# An antibody Fv against a Planctomycetia glutaredoxin family protein

The antibody covered a surface of this Planctomycetia glutaredoxin family protein where a strand leads through a loop into a helix, mixing hydrophobic and charged side chains.

Target sequence: MNVVIYTRNGCHLCEDAEALVRAHGLTPRMVDVDADAALCEQFNTCVPVVEIDGKIRFRGRVEPVLLRRLLQASGR

Starting Fv: VH: QVQLVQSGAEVKKPGSSVKVSCKASGGTYNIDISSWVRQAPGQGLEYLGYIVPQLDIENYNEKFKGRVTITADKSTSTAYMELSSLRSEDTAVYYCAREFYNTFNPKAYVSVWGQGTMVTVSS VL: DVVMTQSPLSLPVTLGQPASISCRSSQSLLDSDGSNFLNWFQQRPGQSPRRLIYKASNRDSGVPDRFSGSGSGTDFTLKISRVEAEDVGVYYCMQPWHGPITFGQGTKLEIK

Here is the predicted structure of the unmutated complex.
Amino acid sequence: MNVVIYTRNGCHLCEDAEALVRAHGLTPRMVDVDADAALCEQFNTCVPVVEIDGKIRFRGRVEPVLLRRLLQASGR
Amino acid sequence: QVQLVQSGAEVKKPGSSVKVSCKASGGTYNIDISSWVRQAPGQGLEYLGYIVPQLDIENYNEKFKGRVTITADKSTSTAYMELSSLRSEDTAVYYCAREFYNTFNPKAYVSVWGQGTMVTVSS
Amino acid sequence: DVVMTQSPLSLPVTLGQPASISCRSSQSLLDSDGSNFLNWFQQRPGQSPRRLIYKASNRDSGVPDRFSGSGSGTDFTLKISRVEAEDVGVYYCMQPWHGPITFGQGTKLEIK
């Protein structure tokens, strides 16, 4: 299961999303949107964005119950 | 402010099916969780299942052994619960319990229950 | 399934006095960030349930501050600091953390 978290400096919701994903035993790839003009335009400064297996599943606050439900649906 | 309206009471014969609707109006959100809960006369609350259309997630209580189907129509903000192979013990009030929120505005979190739909199963 | 056990099941209370309802979960409801996924609902006579408390201690919008929730892990408490006539009804705890969602049996609060 491949998890990507699009983030930027000073984003507390991004830190929360990272911590939550790691608590499920997953290692997210952290991508700084400010280092890439195309990503900055794509996400329009709205971070975090959580991508799981190539699909954007969360934008903004990641609710712990919903992440748990999503991971359970995938067989985890 | 979100308001829920459920479809009207139904009287059904054993072996038939019932489909209850739950329409939401108002509010701004990017996540809509639709749960269904029933309450037999004089009894407590019993969970049936939920759907989260934005995440393509459905989950059902195994007790109902595939008799429950929960669907949603995003264009009308309407959730549906269908219970098949009805039995007399399925006589209950059926509630939709929905949660709406915007992941960029925590203050927009809303938890609301429909008025309930009485389903009576009798021969 | 996670069993939610409420105590007491019947709770007669004098107007203006405090009330306390206990809920015990057969499995921990605590996640890694320290949040407890335990909700409290109120069902007044003839009405639909209404959520009072989420994540063990957070009051929902419009819920009076005389309602408070506390507890962690497997043991939780709902308190009403001063019972009012409108508080009559059945109170349920519920856990959304483990599948399937499960409710306690309910506690009927009555004015004696």

All structures and binding changes described here were computed, not measured. The prefixes H: and L: mark the antibody's heavy and light chains, and unprefixed residues belong to the target. Numbering is sequential along each chain. Each mutant was compared with the parent sequence, the best design up to that point, and its swaps were carried forward only where stated.

## 1. H:I57W

H:I57W was predicted to be damaging. The CDR-H2 isoleucine had rested against L70 on the target helix, while tryptophan reached both L66 and L70. Further contacts appeared elsewhere, including a hydrogen bond from L:H98 to R68, so the contacts alone did not explain the decline.

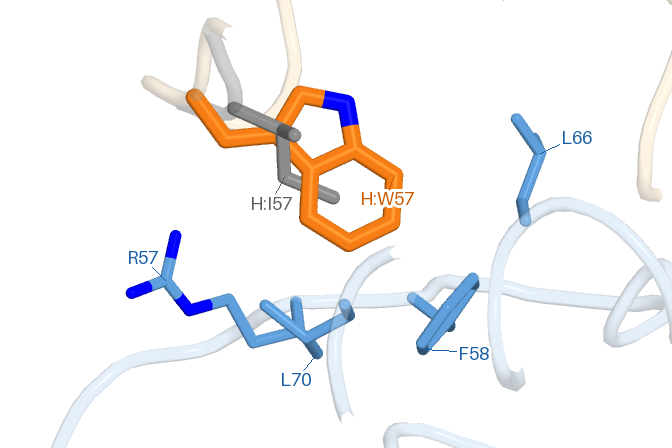
H:I57W near R57, F58, L66 and L70, with the old binder overlaid on the new pose, the old side chain gray, the new one orange and target residues blue. Dashes in these pictures mark polar contacts in a single prediction; the text goes by what most predictions agree on, which may be fewer bonds.

## 2. H:F104N

The H:F104N mutant ranked lower than the parent sequence. In CDR-H3, phenylalanine had covered C46, R59 and G60, whereas asparagine could not be placed reliably. A small polar amide may have been a poor match for this patch.

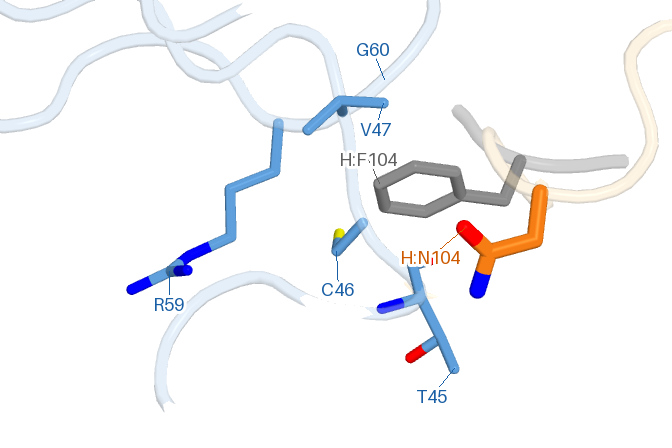
H:F104N beside C46, R59 and G60.

## 3. H:Y101R + L:F37R

With H:Y101R + L:F37R, the antibody was less likely to bind, by the model. The CDR-H3 tyrosine had lain against E63, and the CDR-L1 phenylalanine against P64 and V65. Both arginines formed salt bridges with E63, but both also approached the positively charged R61. Repulsion may have offset the attraction, although neither swap was tested alone.

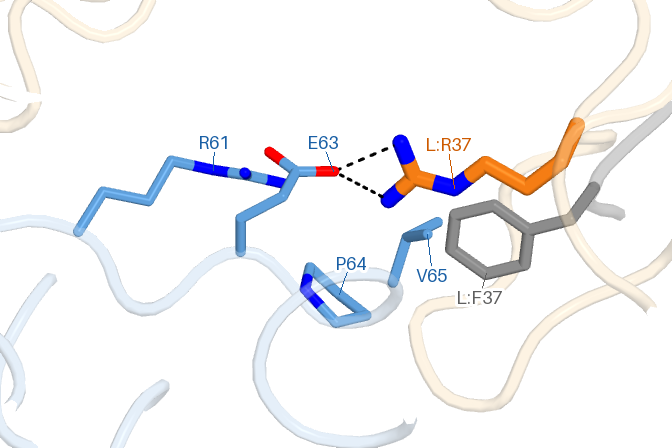
L:F37R with R61, E63, P64 and V65.

## 4. L:S32V + L:F37Y

L:S32V + L:F37Y scored above the parent sequence, and both CDR-L1 swaps were kept. Serine had only grazed the helical residue A23, whereas valine settled against it. Tyrosine retained phenylalanine's contact with V65 but not with P64. The new nonpolar contact was a plausible source of the gain, but the two contributions could not be separated.

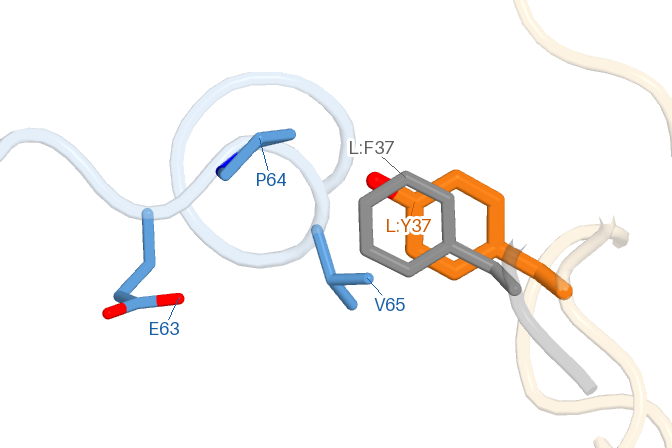
L:F37Y near E63, P64 and V65.

## 5. H:T103D

The model predicted H:T103D to be damaging. This CDR-H3 threonine had hydrogen-bonded to the backbone of R59 and fitted against G60 and R61. Aspartate touched R59 and preserved the main-chain hydrogen bond with R61, but lost the bond to R59, while H:Y101 parted from E63. Despite a charge suited to arginines, aspartate probably could not replace threonine's hydroxyl as a hydrogen-bond donor.

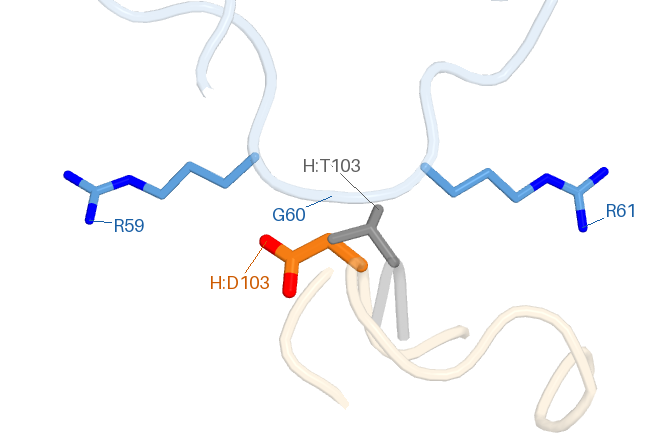
H:T103D alongside R59, G60 and R61.

## 6. H:V52I

H:V52I was predicted to be advantageous and entered the parent sequence. Valine at this CDR-H2 position had made no consistent target contact, but isoleucine reached R69 on the helix. One extra carbon apparently closed a gap, since arginine offers a nonpolar stem as well as a charged tip.

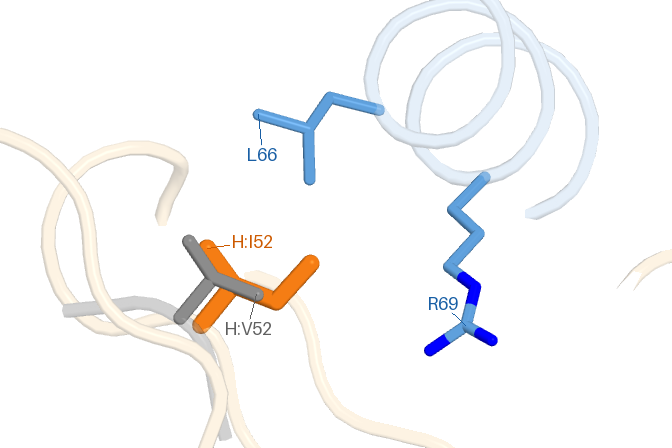
H:V52I with L66 and R69.

## 7. H:Y50E + L:Y37I

The double mutant H:Y50E + L:Y37I ranked lower. Glutamate in CDR-H2 kept tyrosine's contact with R69 and added a salt bridge, while L:I37 still met V65. Although other contacts formed, H:I52 lost its hold on R69. The salt bridge may not have repaid the disturbed packing, but either swap could have been responsible.

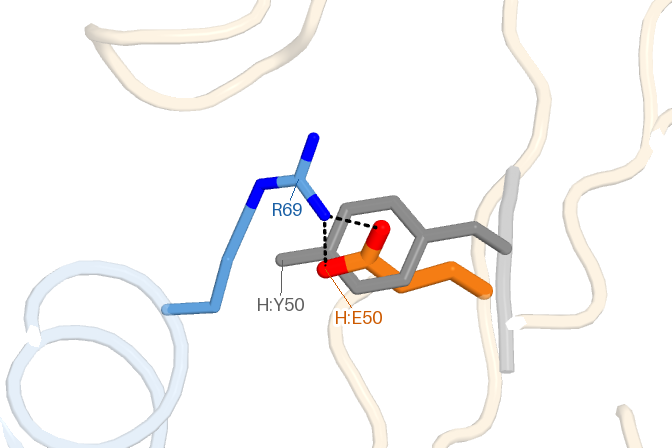
H:Y50E next to R69.

## 8. H:I31W

H:I31W scored far below the parent sequence. The CDR-H1 isoleucine had leaned on L66. Tryptophan touched both L66 and the strand residue F58, and H:I52 also gained contact with L66. These additions did not account for so large a drop, though the bulky ring may have strained the fit between strand and helix.

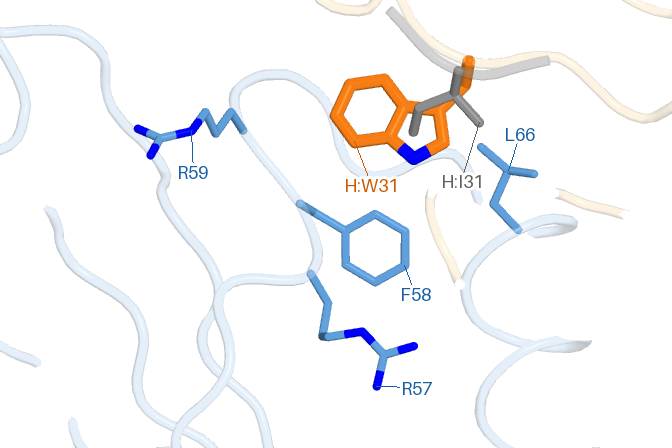
H:I31W among R57, F58, R59 and L66.

## 9. L:G99L

By the model, L:G99L made the antibody more likely to bind, and the swap was retained. Glycine in CDR-L3 had scarcely reached Q72, while leucine supplied a side chain that lay against this helical residue. The added packing probably helped, as may the loss of a close approach between the like charges of L:K55 and R61.

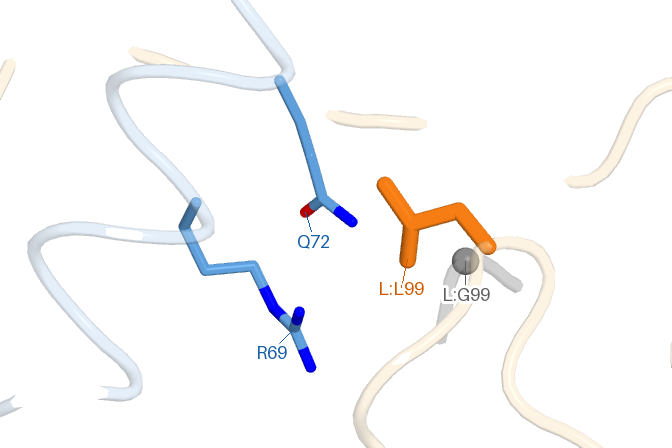
L:G99L near R69 and Q72.

## 10. H:F104L

H:F104L was predicted to be tolerated, leaving the parent sequence unchanged. Leucine only brushed R59 and G60, where phenylalanine had covered both and C46. Elsewhere, H:I31 gained F58 and H:T103 lost G60. Taken with the asparagine mutant, this suggested that hydrophobic character mattered more here than the ring's full set of contacts.

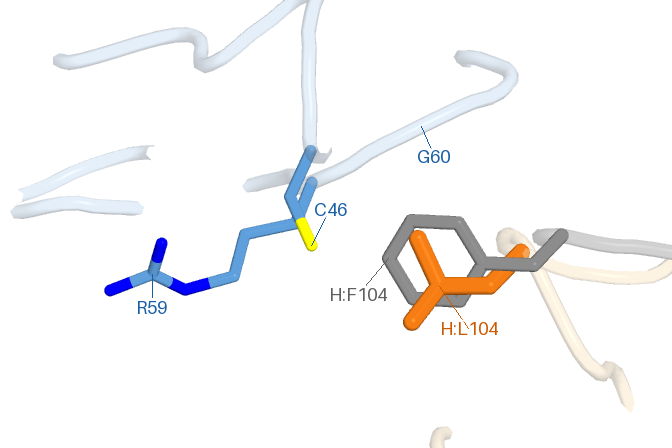
H:F104L beside C46, R59 and G60.

## 11. H:I33M + H:I57D

Together, H:I33M + H:I57D were predicted to be severely damaging. H:I33 in CDR-H1 had pressed against L66, and H:I57 against R69, L70 and A73. Both replacements made only glancing contact with the helix. A carboxylate facing nonpolar L70 and A73 was probably costly, but the flexible methionine may have shared the blame.

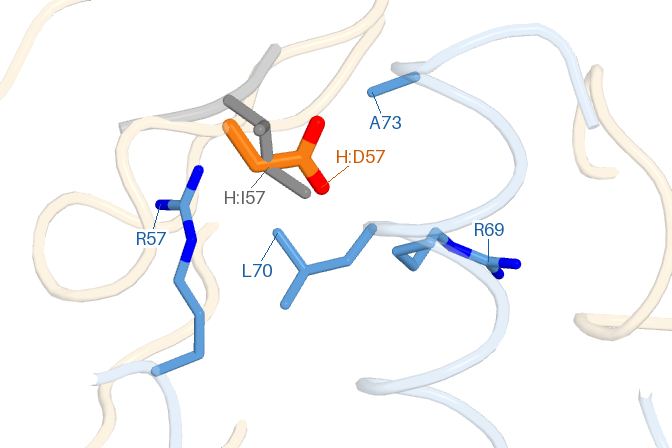
H:I57D with R57, R69, L70 and A73.

## 12. L:L99Y

L:L99Y ranked below the parent sequence. Leucine's contact with Q72 disappeared, and tyrosine found no lasting partner on the target. Since glycine had also fared worse than leucine, the site seemed to suit a medium-sized aliphatic side chain.

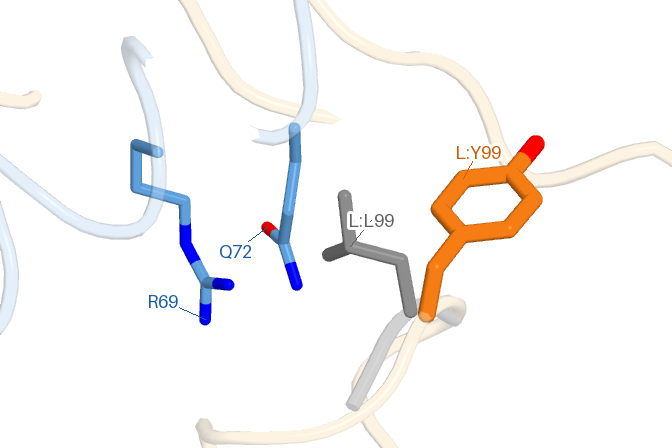
L:L99Y near R69 and Q72.

## 13. L:Y37K

The L:Y37K mutant scored about level with the parent sequence and was not adopted. Tyrosine had sat against V65, which lysine merely skimmed. That contact therefore appeared dispensable, and a positive charge here was not necessarily harmful.

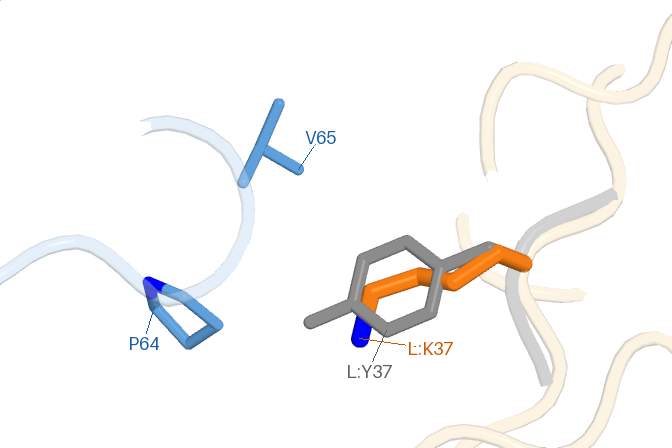
L:Y37K next to P64 and V65.

## 14. L:I101P

L:I101P left the ranking essentially unchanged, and isoleucine stayed. Both residues made only marginal contact with R69 from CDR-L3. The position apparently contributed little to the interface, and the loop seemed able to accommodate proline's restricted backbone.

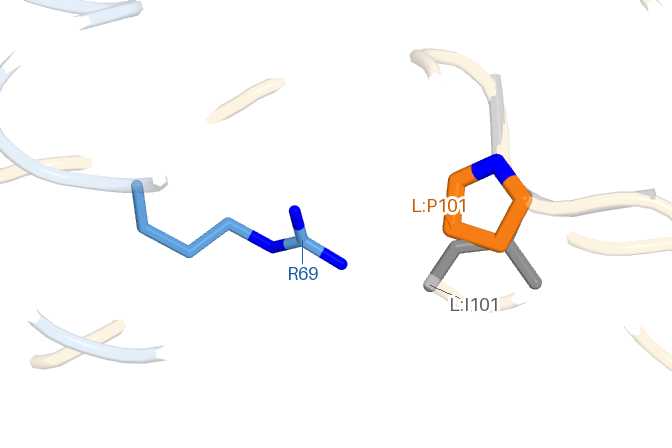
L:I101P beside R69.

## 15. H:Y50Q + H:Y101H

The model rated H:Y50Q + H:Y101H less likely to bind. Glutamine exchanged tyrosine's packing against R69 for a hydrogen bond. Histidine hardly reached L66, whereas H:Y101 had met both E63 and L66. Contacts also shifted elsewhere, with L:K55 gaining a salt bridge to E63 and L:W97 losing a backbone hydrogen bond to Q72. Reduced aromatic packing was a plausible cause, though it could not be assigned to either site.

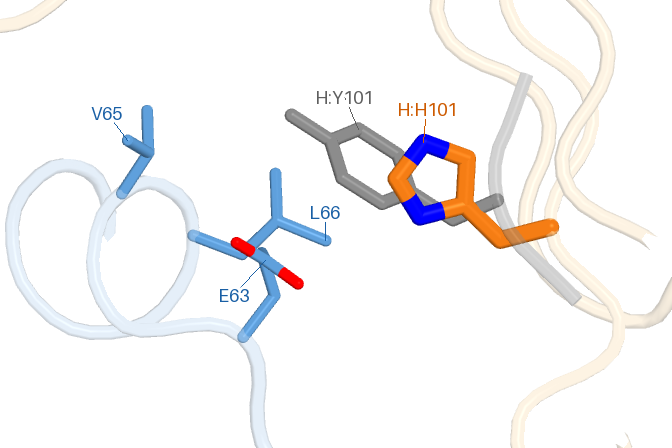
H:Y101H with E63, V65 and L66.

## 16. H:T103Y

H:T103Y scored below the parent sequence. Like aspartate, tyrosine lay against R59 and kept the main-chain bond with R61, but gave up the hydrogen bond to the R59 backbone and the contact with G60. Its hydroxyl, at the far end of a ring, was presumably too distant to stand in for threonine's.

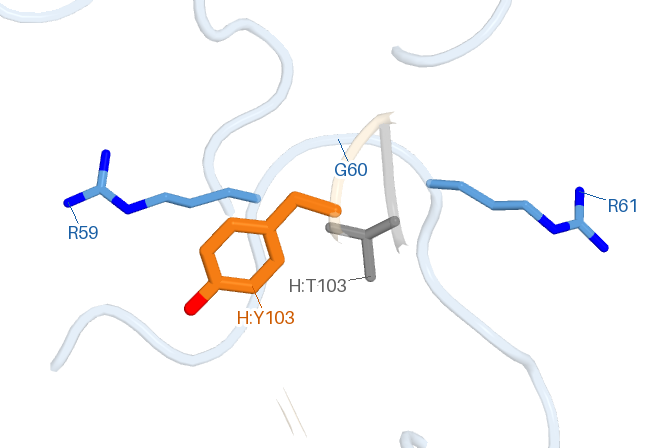
H:T103Y alongside R59, G60 and R61.

## 17. H:Y101W

H:Y101W was predicted to be tolerated but was not carried forward. Tryptophan contacted E63 and L66 as tyrosine had, while packing against R61 passed from H:P106 to H:T103. Either large aromatic side chain seemed able to fill this site.

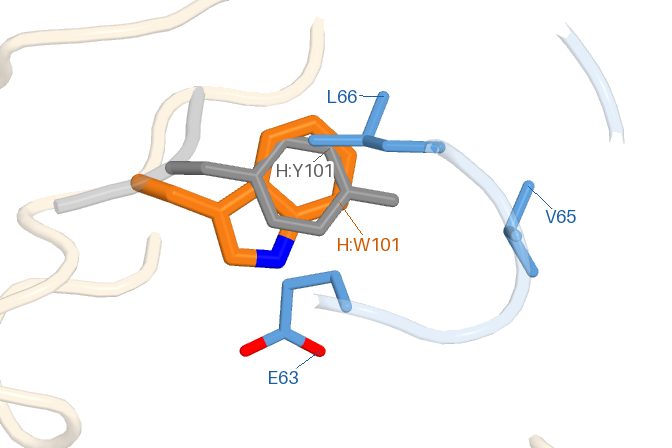
H:Y101W near E63, V65 and L66.

## The final design and the target's preferences

The best design combined L:S32V + L:F37Y + H:V52I + L:G99L. It ranked far higher than the starting Fv, and its interface was predicted with confidence.

Final Fv: VH: QVQLVQSGAEVKKPGSSVKVSCKASGGTYNIDISSWVRQAPGQGLEYLGYIIPQLDIENYNEKFKGRVTITADKSTSTAYMELSSLRSEDTAVYYCAREFYNTFNPKAYVSVWGQGTMVTVSS VL: DVVMTQSPLSLPVTLGQPASISCRSSQSLLDVDGSNYLNWFQQRPGQSPRRLIYKASNRDSGVPDRFSGSGSGTDFTLKISRVEAEDVGVYYCMQPWHLPITFGQGTKLEIK

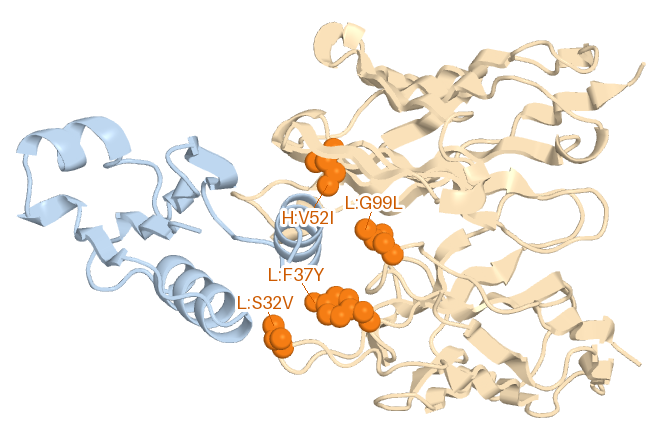
The final complex, with the target pale blue, the antibody pale orange and side chains that differ from the start shown as orange spheres.

Along the target's helices, the predictions favored moderately sized aliphatic side chains: H:I31 and H:I33 against L66, H:I52 against R69, H:I57 across R69, L70 and A73, and L:L99 against Q72. L:V32 met A23 and H24, although its support, like that for H:I33, came only from a double mutant. Aromatic residues completed the cover, with H:Y50 on R69, tyrosine or tryptophan at H:101 over E63 and L66, and the unvaried L:W97 on R68.

Where the strand entered the loop, the model preferred threonine at H:103, hydrogen-bonded to the target backbone, and a hydrophobic residue at H:104. L:37 and L:101 allowed some latitude.

The predictions argued against large rings at H:31, H:57, H:103 and L:99, and against asparagine at H:104. Despite the target's many charges, they also disfavored the mutants that traded close packing or threonine's hydrogen bond for charged heavy-chain residues, even when new salt bridges formed.